A phenylalanine in a loop of the phage tail tube protein GTA-gp10 joins nearby helices in forming a hydrophobic patch rimmed by charges, the site for this 64-residue minibinder. All structures and binding outcomes here are computed; none is measured.

Target: MSARRGAIPFEVDGTTFQMRFSVNAMLAYEDKFGENFVGALREMEDKDVPDFKRLRGLFWAGVGPDQISVEEAGELISDVGFSGAVALITQAAQAAFPEAVADKADDQGNAAAGGKPREKAKAST

Starting binder: RRKFKYSPEIREAFRKFRRFARRVENEPGISNDEVFRRLLEELGGNIFLAWFFFKQYLRRKRSQ

Folding the sequences together gives this model.
Amino acid sequence: MSARRGAIPFEVDGTTFQMRFSVNAMLAYEDKFGENFVGALREMEDKDVPDFKRLRGLFWAGVGPDQISVEEAGELISDVGFSGAVALITQAAQAAFPEAVADKADDQGNAAAGGKPREKAKAST
Amino acid sequence: RRKFKYSPEIREAFRKFRRFARRVENEPGISNDEVFRRLLEELGGNIFLAWFFFKQYLRRKRSQ
């Protein structure tokens, strides 16, 4: 029953695609771009100015490196919009790793910063 | 200078990973996605460590 974990469907021009971050998708991203997949996801969430190349690579891996090319991923992003692409990737990541509540768990080696950015999210009660 | 080049937490994670890997290798038919999910739980939700050790697990399977 957990086979569809993390698959987020979307449509472009009558064609249905699925965004899903299986471990194979994550490996394909790293094989193609030489960057840590988890790090790339986190940097996309930092919104200073999202790196479009990184966004496109994540999108490509999530749709399926055997289904589309990186260039085709760029075209799909134009169709769903930049914000739409970020939303699809974010939803797929949340569905794939629901236990990974990012902020502090991945930075456990240090507590220095004191989680200030998270305070704004005000996820308190 | 915040380097984690030599962290006791990494050492503990390494021990947990070795035991985990042996158990999982004995479960034929388990998917790699399931292995990663279990590893993420084993490591307390630390996705960076889970992804790092999952890649070690894959190398171990291929070199094996």

That phenylalanine is target F97. On binder helix 3, F36 touches it along with target V23 and M26, while D33 pairs with target R20. On helix 4, W51 covers part of the patch and, with K55, engages target E30. Each mutant is made from the best design so far, called the reference, and compared with it.

## R37Q/E41D/I47R

What does R37Q/E41D/I47R do? The mutant is predicted to bind more weakly, with no reliable placement. Binder I47 lay against target V38, F97 and A100, where a charge probably fits poorly, though losing R37's salt bridge to target E99 could also matter.

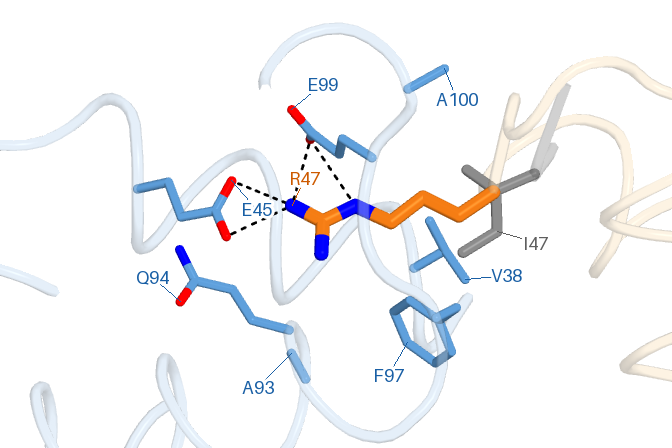
I47R near target V38, F97 and A100, with the old side chain gray, the new orange and target residues blue. Only one of the repeated predictions is pictured each time, with dashes for its possible hydrogen bonds; a bond that most other predictions lack is treated as absent in the text.

## I47L

How does I47L fare? It is predicted to bind far more tightly and becomes the reference. Leucine keeps target V38 and F97 but leaves A100, while binder L40 now reaches F97. Moving the side chain's branch away from the backbone may suit both helix and patch.

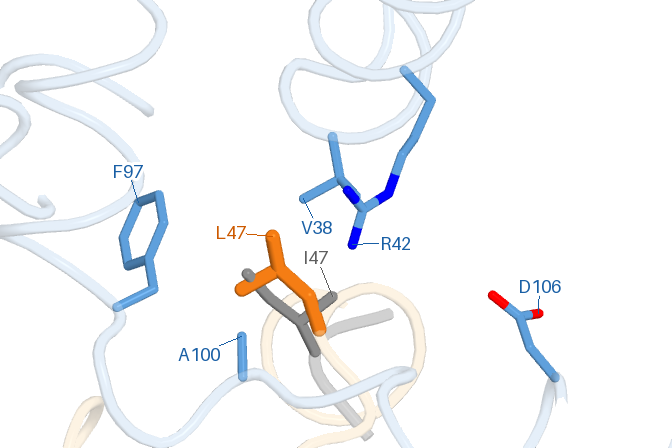
I47L beside target V38, F97 and A100.

## F36Y/R37H/E41Q

What follows from F36Y/R37H/E41Q, all on helix 3? Predicted binding is far weaker, and the pose is uncertain. Tyrosine may force a hydroxyl among target V23, M26 and F97, although the other substitutions, near target E99, could contribute.

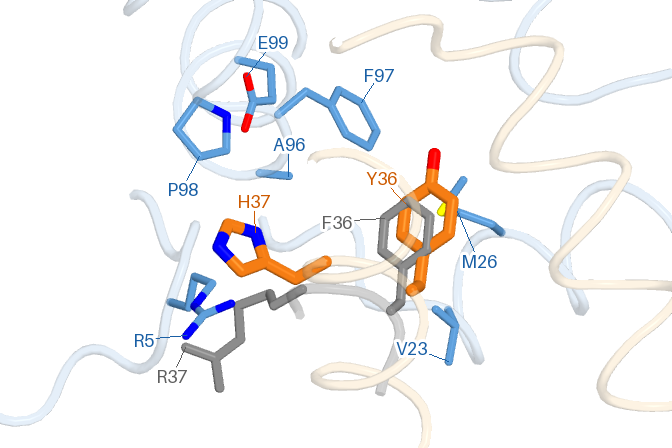
F36Y/R37H with target R5, V23, M26 and F97.

## A21L/L40Y/F48E

Where does A21L/L40Y/F48E lead? This mutant is predicted to bind more tightly and is the new reference. Binder Y40 lies along target F97, P98 and E99 and hydrogen-bonds to the A100 backbone. E48 keeps target V38 and replaces packing against R42 with a salt bridge. Either could help, as could L21, which has no steady target contact.

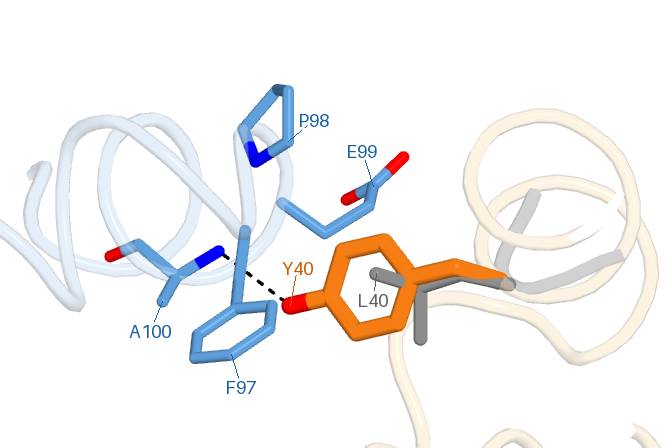
L40Y beside target F97, P98, E99 and A100.

## F52Y

Does F52Y make a difference? Predicted binding is about the same, so the reference stays. Neither ring at this helix 4 position steadily touches the target, though the pose shifts and binder Y40 loses its hydrogen bond.

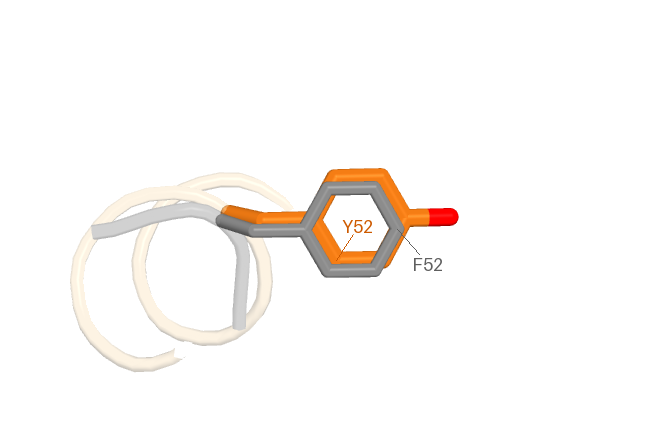
F52Y, with the old binder laid onto the new pose and no target residue near enough to draw.

## N32G/E48D/W51N

What about N32G/E48D/W51N? It is predicted to bind far more weakly and cannot be placed confidently. Binder W51 spanned target M26, L27, E30 and V38 and hydrogen-bonded to E30. Asparagine is too small to cover that surface, a likely cause that the accompanying substitutions leave unproven.

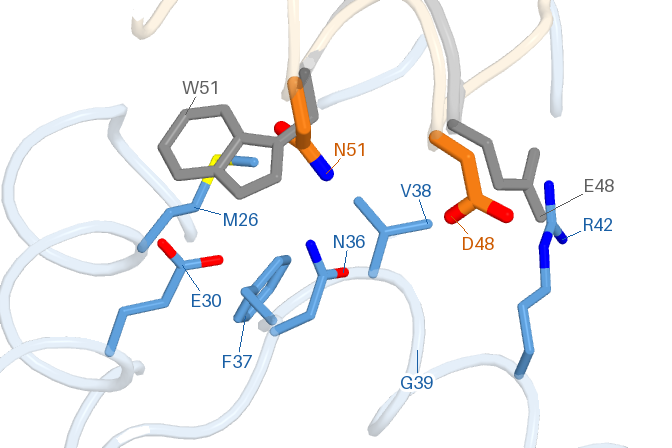
E48D/W51N laid onto the earlier pose, near target M26, E30, V38 and R42.

## L47I/E48L/L58I

How does helix 4 take L47I/E48L/L58I? Far weaker binding is predicted, without a dependable pose. The mutant reverses the favorable I47L, removes the charge that paired with target R42, and reshapes the side chain against target L27.

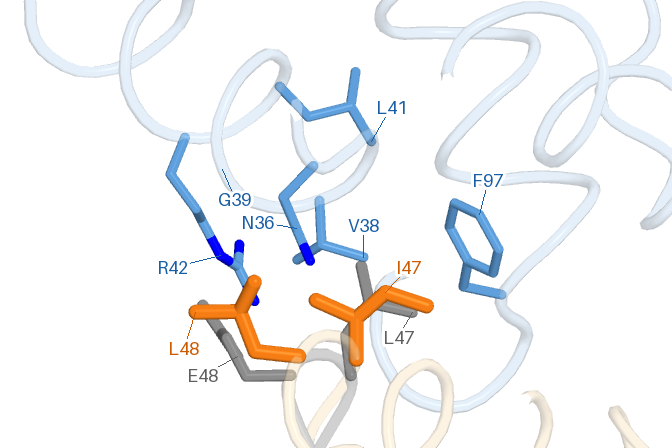
L47I/E48L on the earlier pose, near target V38, R42 and F97.

## F36M/E48D/W51F

What is the effect of F36M/E48D/W51F? The mutant is predicted to bind more weakly. Binder F51 keeps tryptophan's packing partners but has no ring NH to donate to target E30. M36 loses target M26, and binder Y40 its hydrogen bond. D48 still pairs with target R42, so those losses seem the likelier causes.

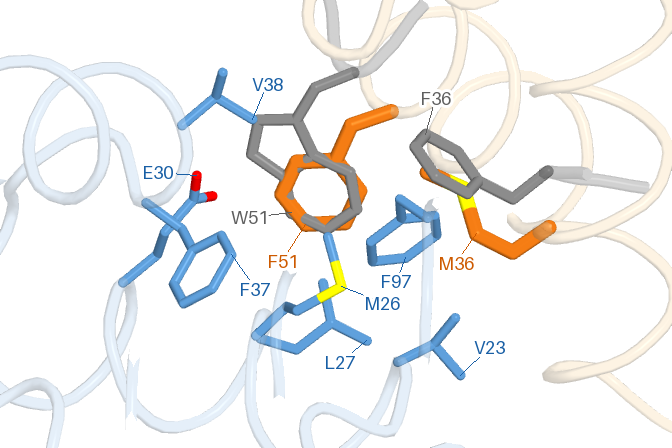
F36M/W51F among target V23, M26, E30 and F97.

## Y40I/G45D/E48F

Which way does Y40I/G45D/E48F go? It is predicted to bind more weakly. Binder I40 retains only target F97, and F48 touches V38 without bridging to R42. D45, in a binder loop, brings an acid against target E99. The result suggests that the polar contacts of Y40 and E48 are useful.

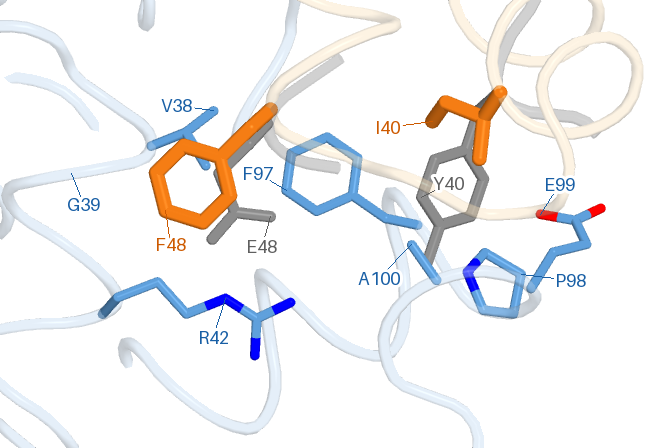
Y40I/E48F with target V38, R42, F97 and A100.

## F36Y/L47F/W51Y

What comes of F36Y/L47F/W51Y? The mutant is predicted to bind far more weakly, and no trustworthy pose emerges. All three binder positions faced the hydrophobic patch, so the fit probably depends on shape as well as oiliness.

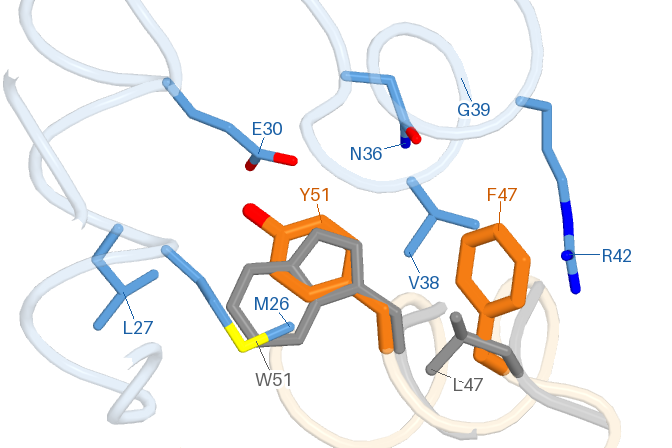
L47F/W51Y on the earlier pose, near target M26, E30 and V38.

## D33F/Y40E/G45A

How does D33F/Y40E/G45A compare? Modelled binding is far weaker, with placement uncertain. Phenylalanine cannot reproduce binder D33's salt bridge to target R20 or its hydrogen bond to the V23 backbone. E40 would also replace a ring with an acid near target E99.

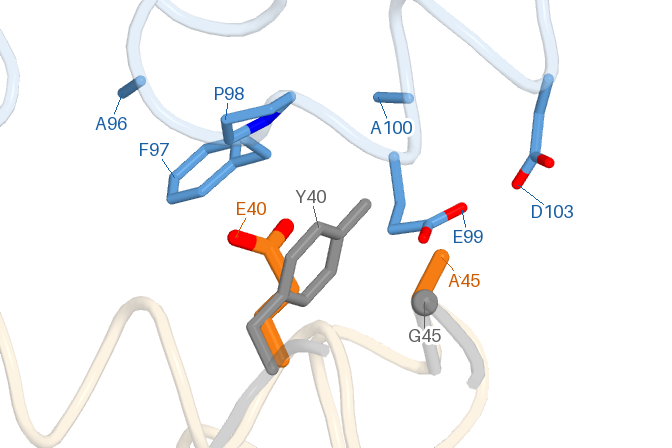
Y40E/G45A on the earlier pose, beside target F97, P98 and E99.

## L47R/E48D/K55S

What happens with L47R/E48D/K55S? It is predicted to bind far more weakly and finds no convincing pose. Arginine again puts charge at a position facing target V38 and F97, while serine cannot supply binder K55's salt bridge to target E30. Both are plausible costs.

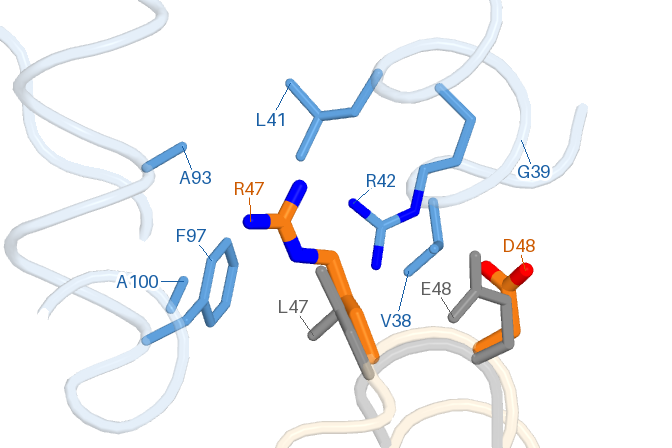
L47R/E48D on the earlier pose, near target V38, R42 and F97.

## E12R/D33E/K55R

And E12R/D33E/K55R? This mutant is predicted to bind more weakly. In a shifted pose, binder E33 keeps the hydrogen bond to target V23 but loses R20, suggesting that the acid's length matters. Binder Y40 also loses its hydrogen bond, while R55 still pairs with target E30 and R12 makes no steady contact.

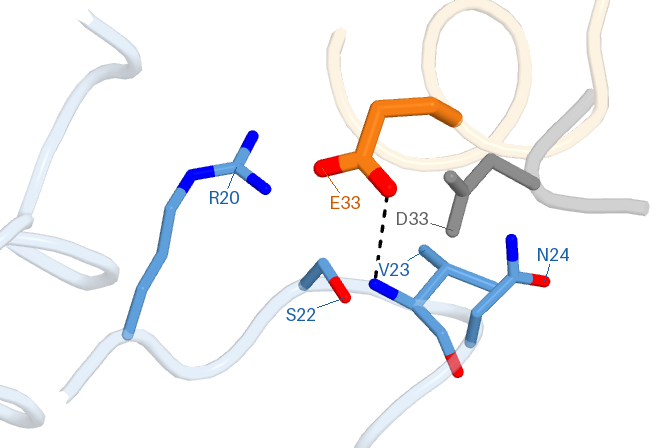
D33E beside target R20, S22 and V23.

## R1S/I10F/E41R

What does R1S/I10F/E41R bring? It is predicted to bind more tightly and becomes the reference. None of these binder positions steadily touches the target before or after, so their contacts do not explain the gain. The pose shifts, and binder Y40 now hydrogen-bonds to the backbone of target P98 instead of A100.

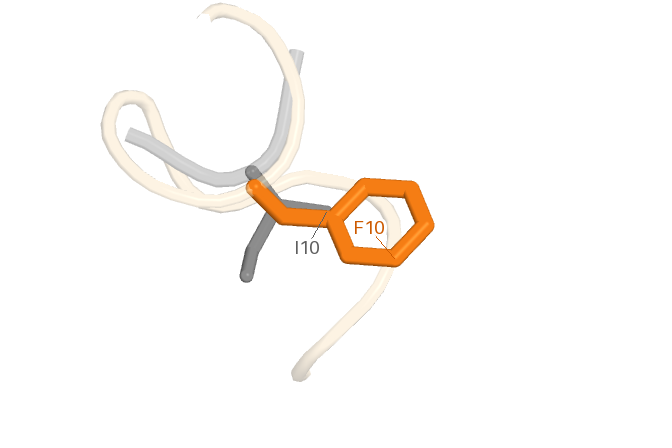
I10F, with the old binder laid onto the new pose and no target residue close enough to show.

## K55N

What does K55N do alone? The mutant is predicted to bind far more weakly. Binder K55 formed a salt bridge with target E30, whereas the shorter, neutral asparagine only grazes L27 in a shifted pose. This single substitution points to that charge pair as important.

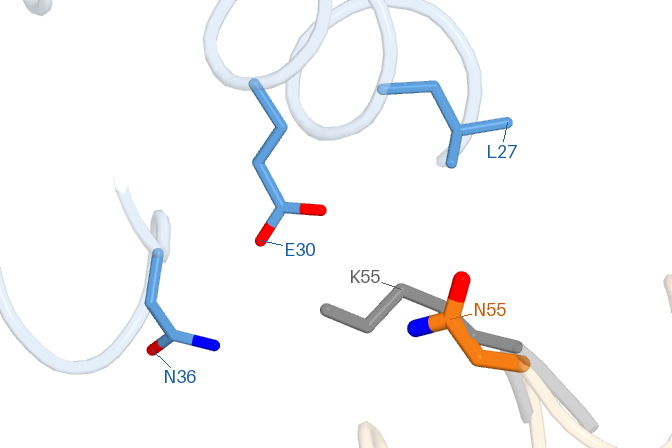
K55N near target L27, E30 and N36.

## D33N/L47G/E48H

How does D33N/L47G/E48H turn out? Predicted binding is far weaker, with no reliable arrangement. The binder gives up the acids facing target R20 and R42, and glycine leaves nothing to cover V38 and F97. It may also loosen helix 4.

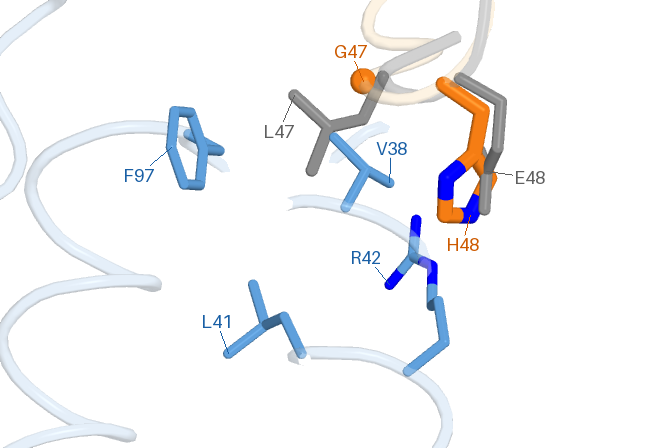
L47G/E48H on the earlier pose, near target V38, R42 and F97.

## R11E/F36W/E48G

What results from R11E/F36W/E48G? It is predicted to bind far more weakly. Binder W36 reaches target M26 as well as V23 and F97, but the pose shifts, and D33 and Y40 lose their hydrogen bonds to the target backbone. G48 forfeits the bridge to target R42, and position 11 makes no steady contact. Both the bulkier ring and the lost acid may be responsible.

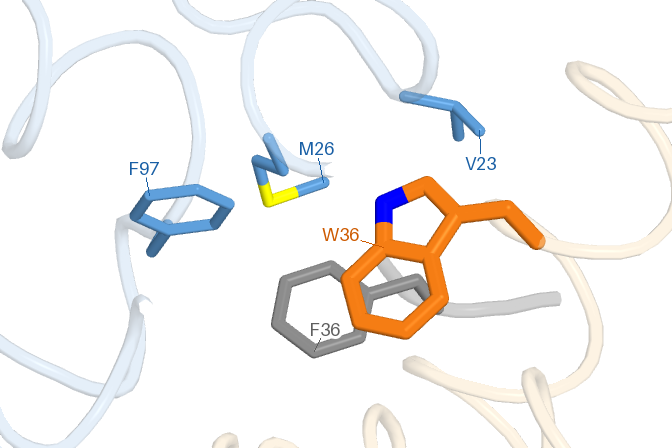
F36W against target V23, M26 and F97.

## What the target favors

The best design carries R1S/I10F/A21L/L40Y/E41R/I47L/F48E. It is predicted to bind far more tightly than the start, with a confidently modelled interface.

Final binder: SRKFKYSPEFREAFRKFRRFLRRVENEPGISNDEVFRRLYRELGGNLELAWFFFKQYLRRKRSQ

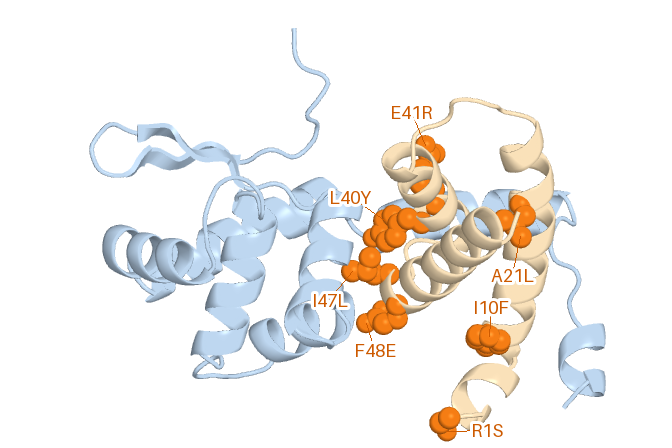
The final complex, with the target pale blue, the binder pale orange and side chains that differ from the start as orange spheres.

The predictions favor a closely fitted hydrophobic center on binder helices 3 and 4. Leucine at 47 meets target V38 and F97, phenylalanine at 36 meets V23 and F97, and tryptophan at 51 covers M26, L27 and V38 while hydrogen-bonding to E30. Binder F54 and L58 extend the cover over target V23 and L27, and tyrosine at 40 offers the F97 loop both a ring and a hydrogen bond.

Around that center they favor complementary charges: binder D33 for target R20, E48 for R42, and K55 for E30. The evidence is clearest for L47 and K55, each tested alone; the other preferences are inferred from contacts and combined substitutions. The predictions argue against charge or branching near the backbone at 47, a short neutral residue at 55, replacing the rings at 36, 40 and 51, and removing the acids at 33 and 48.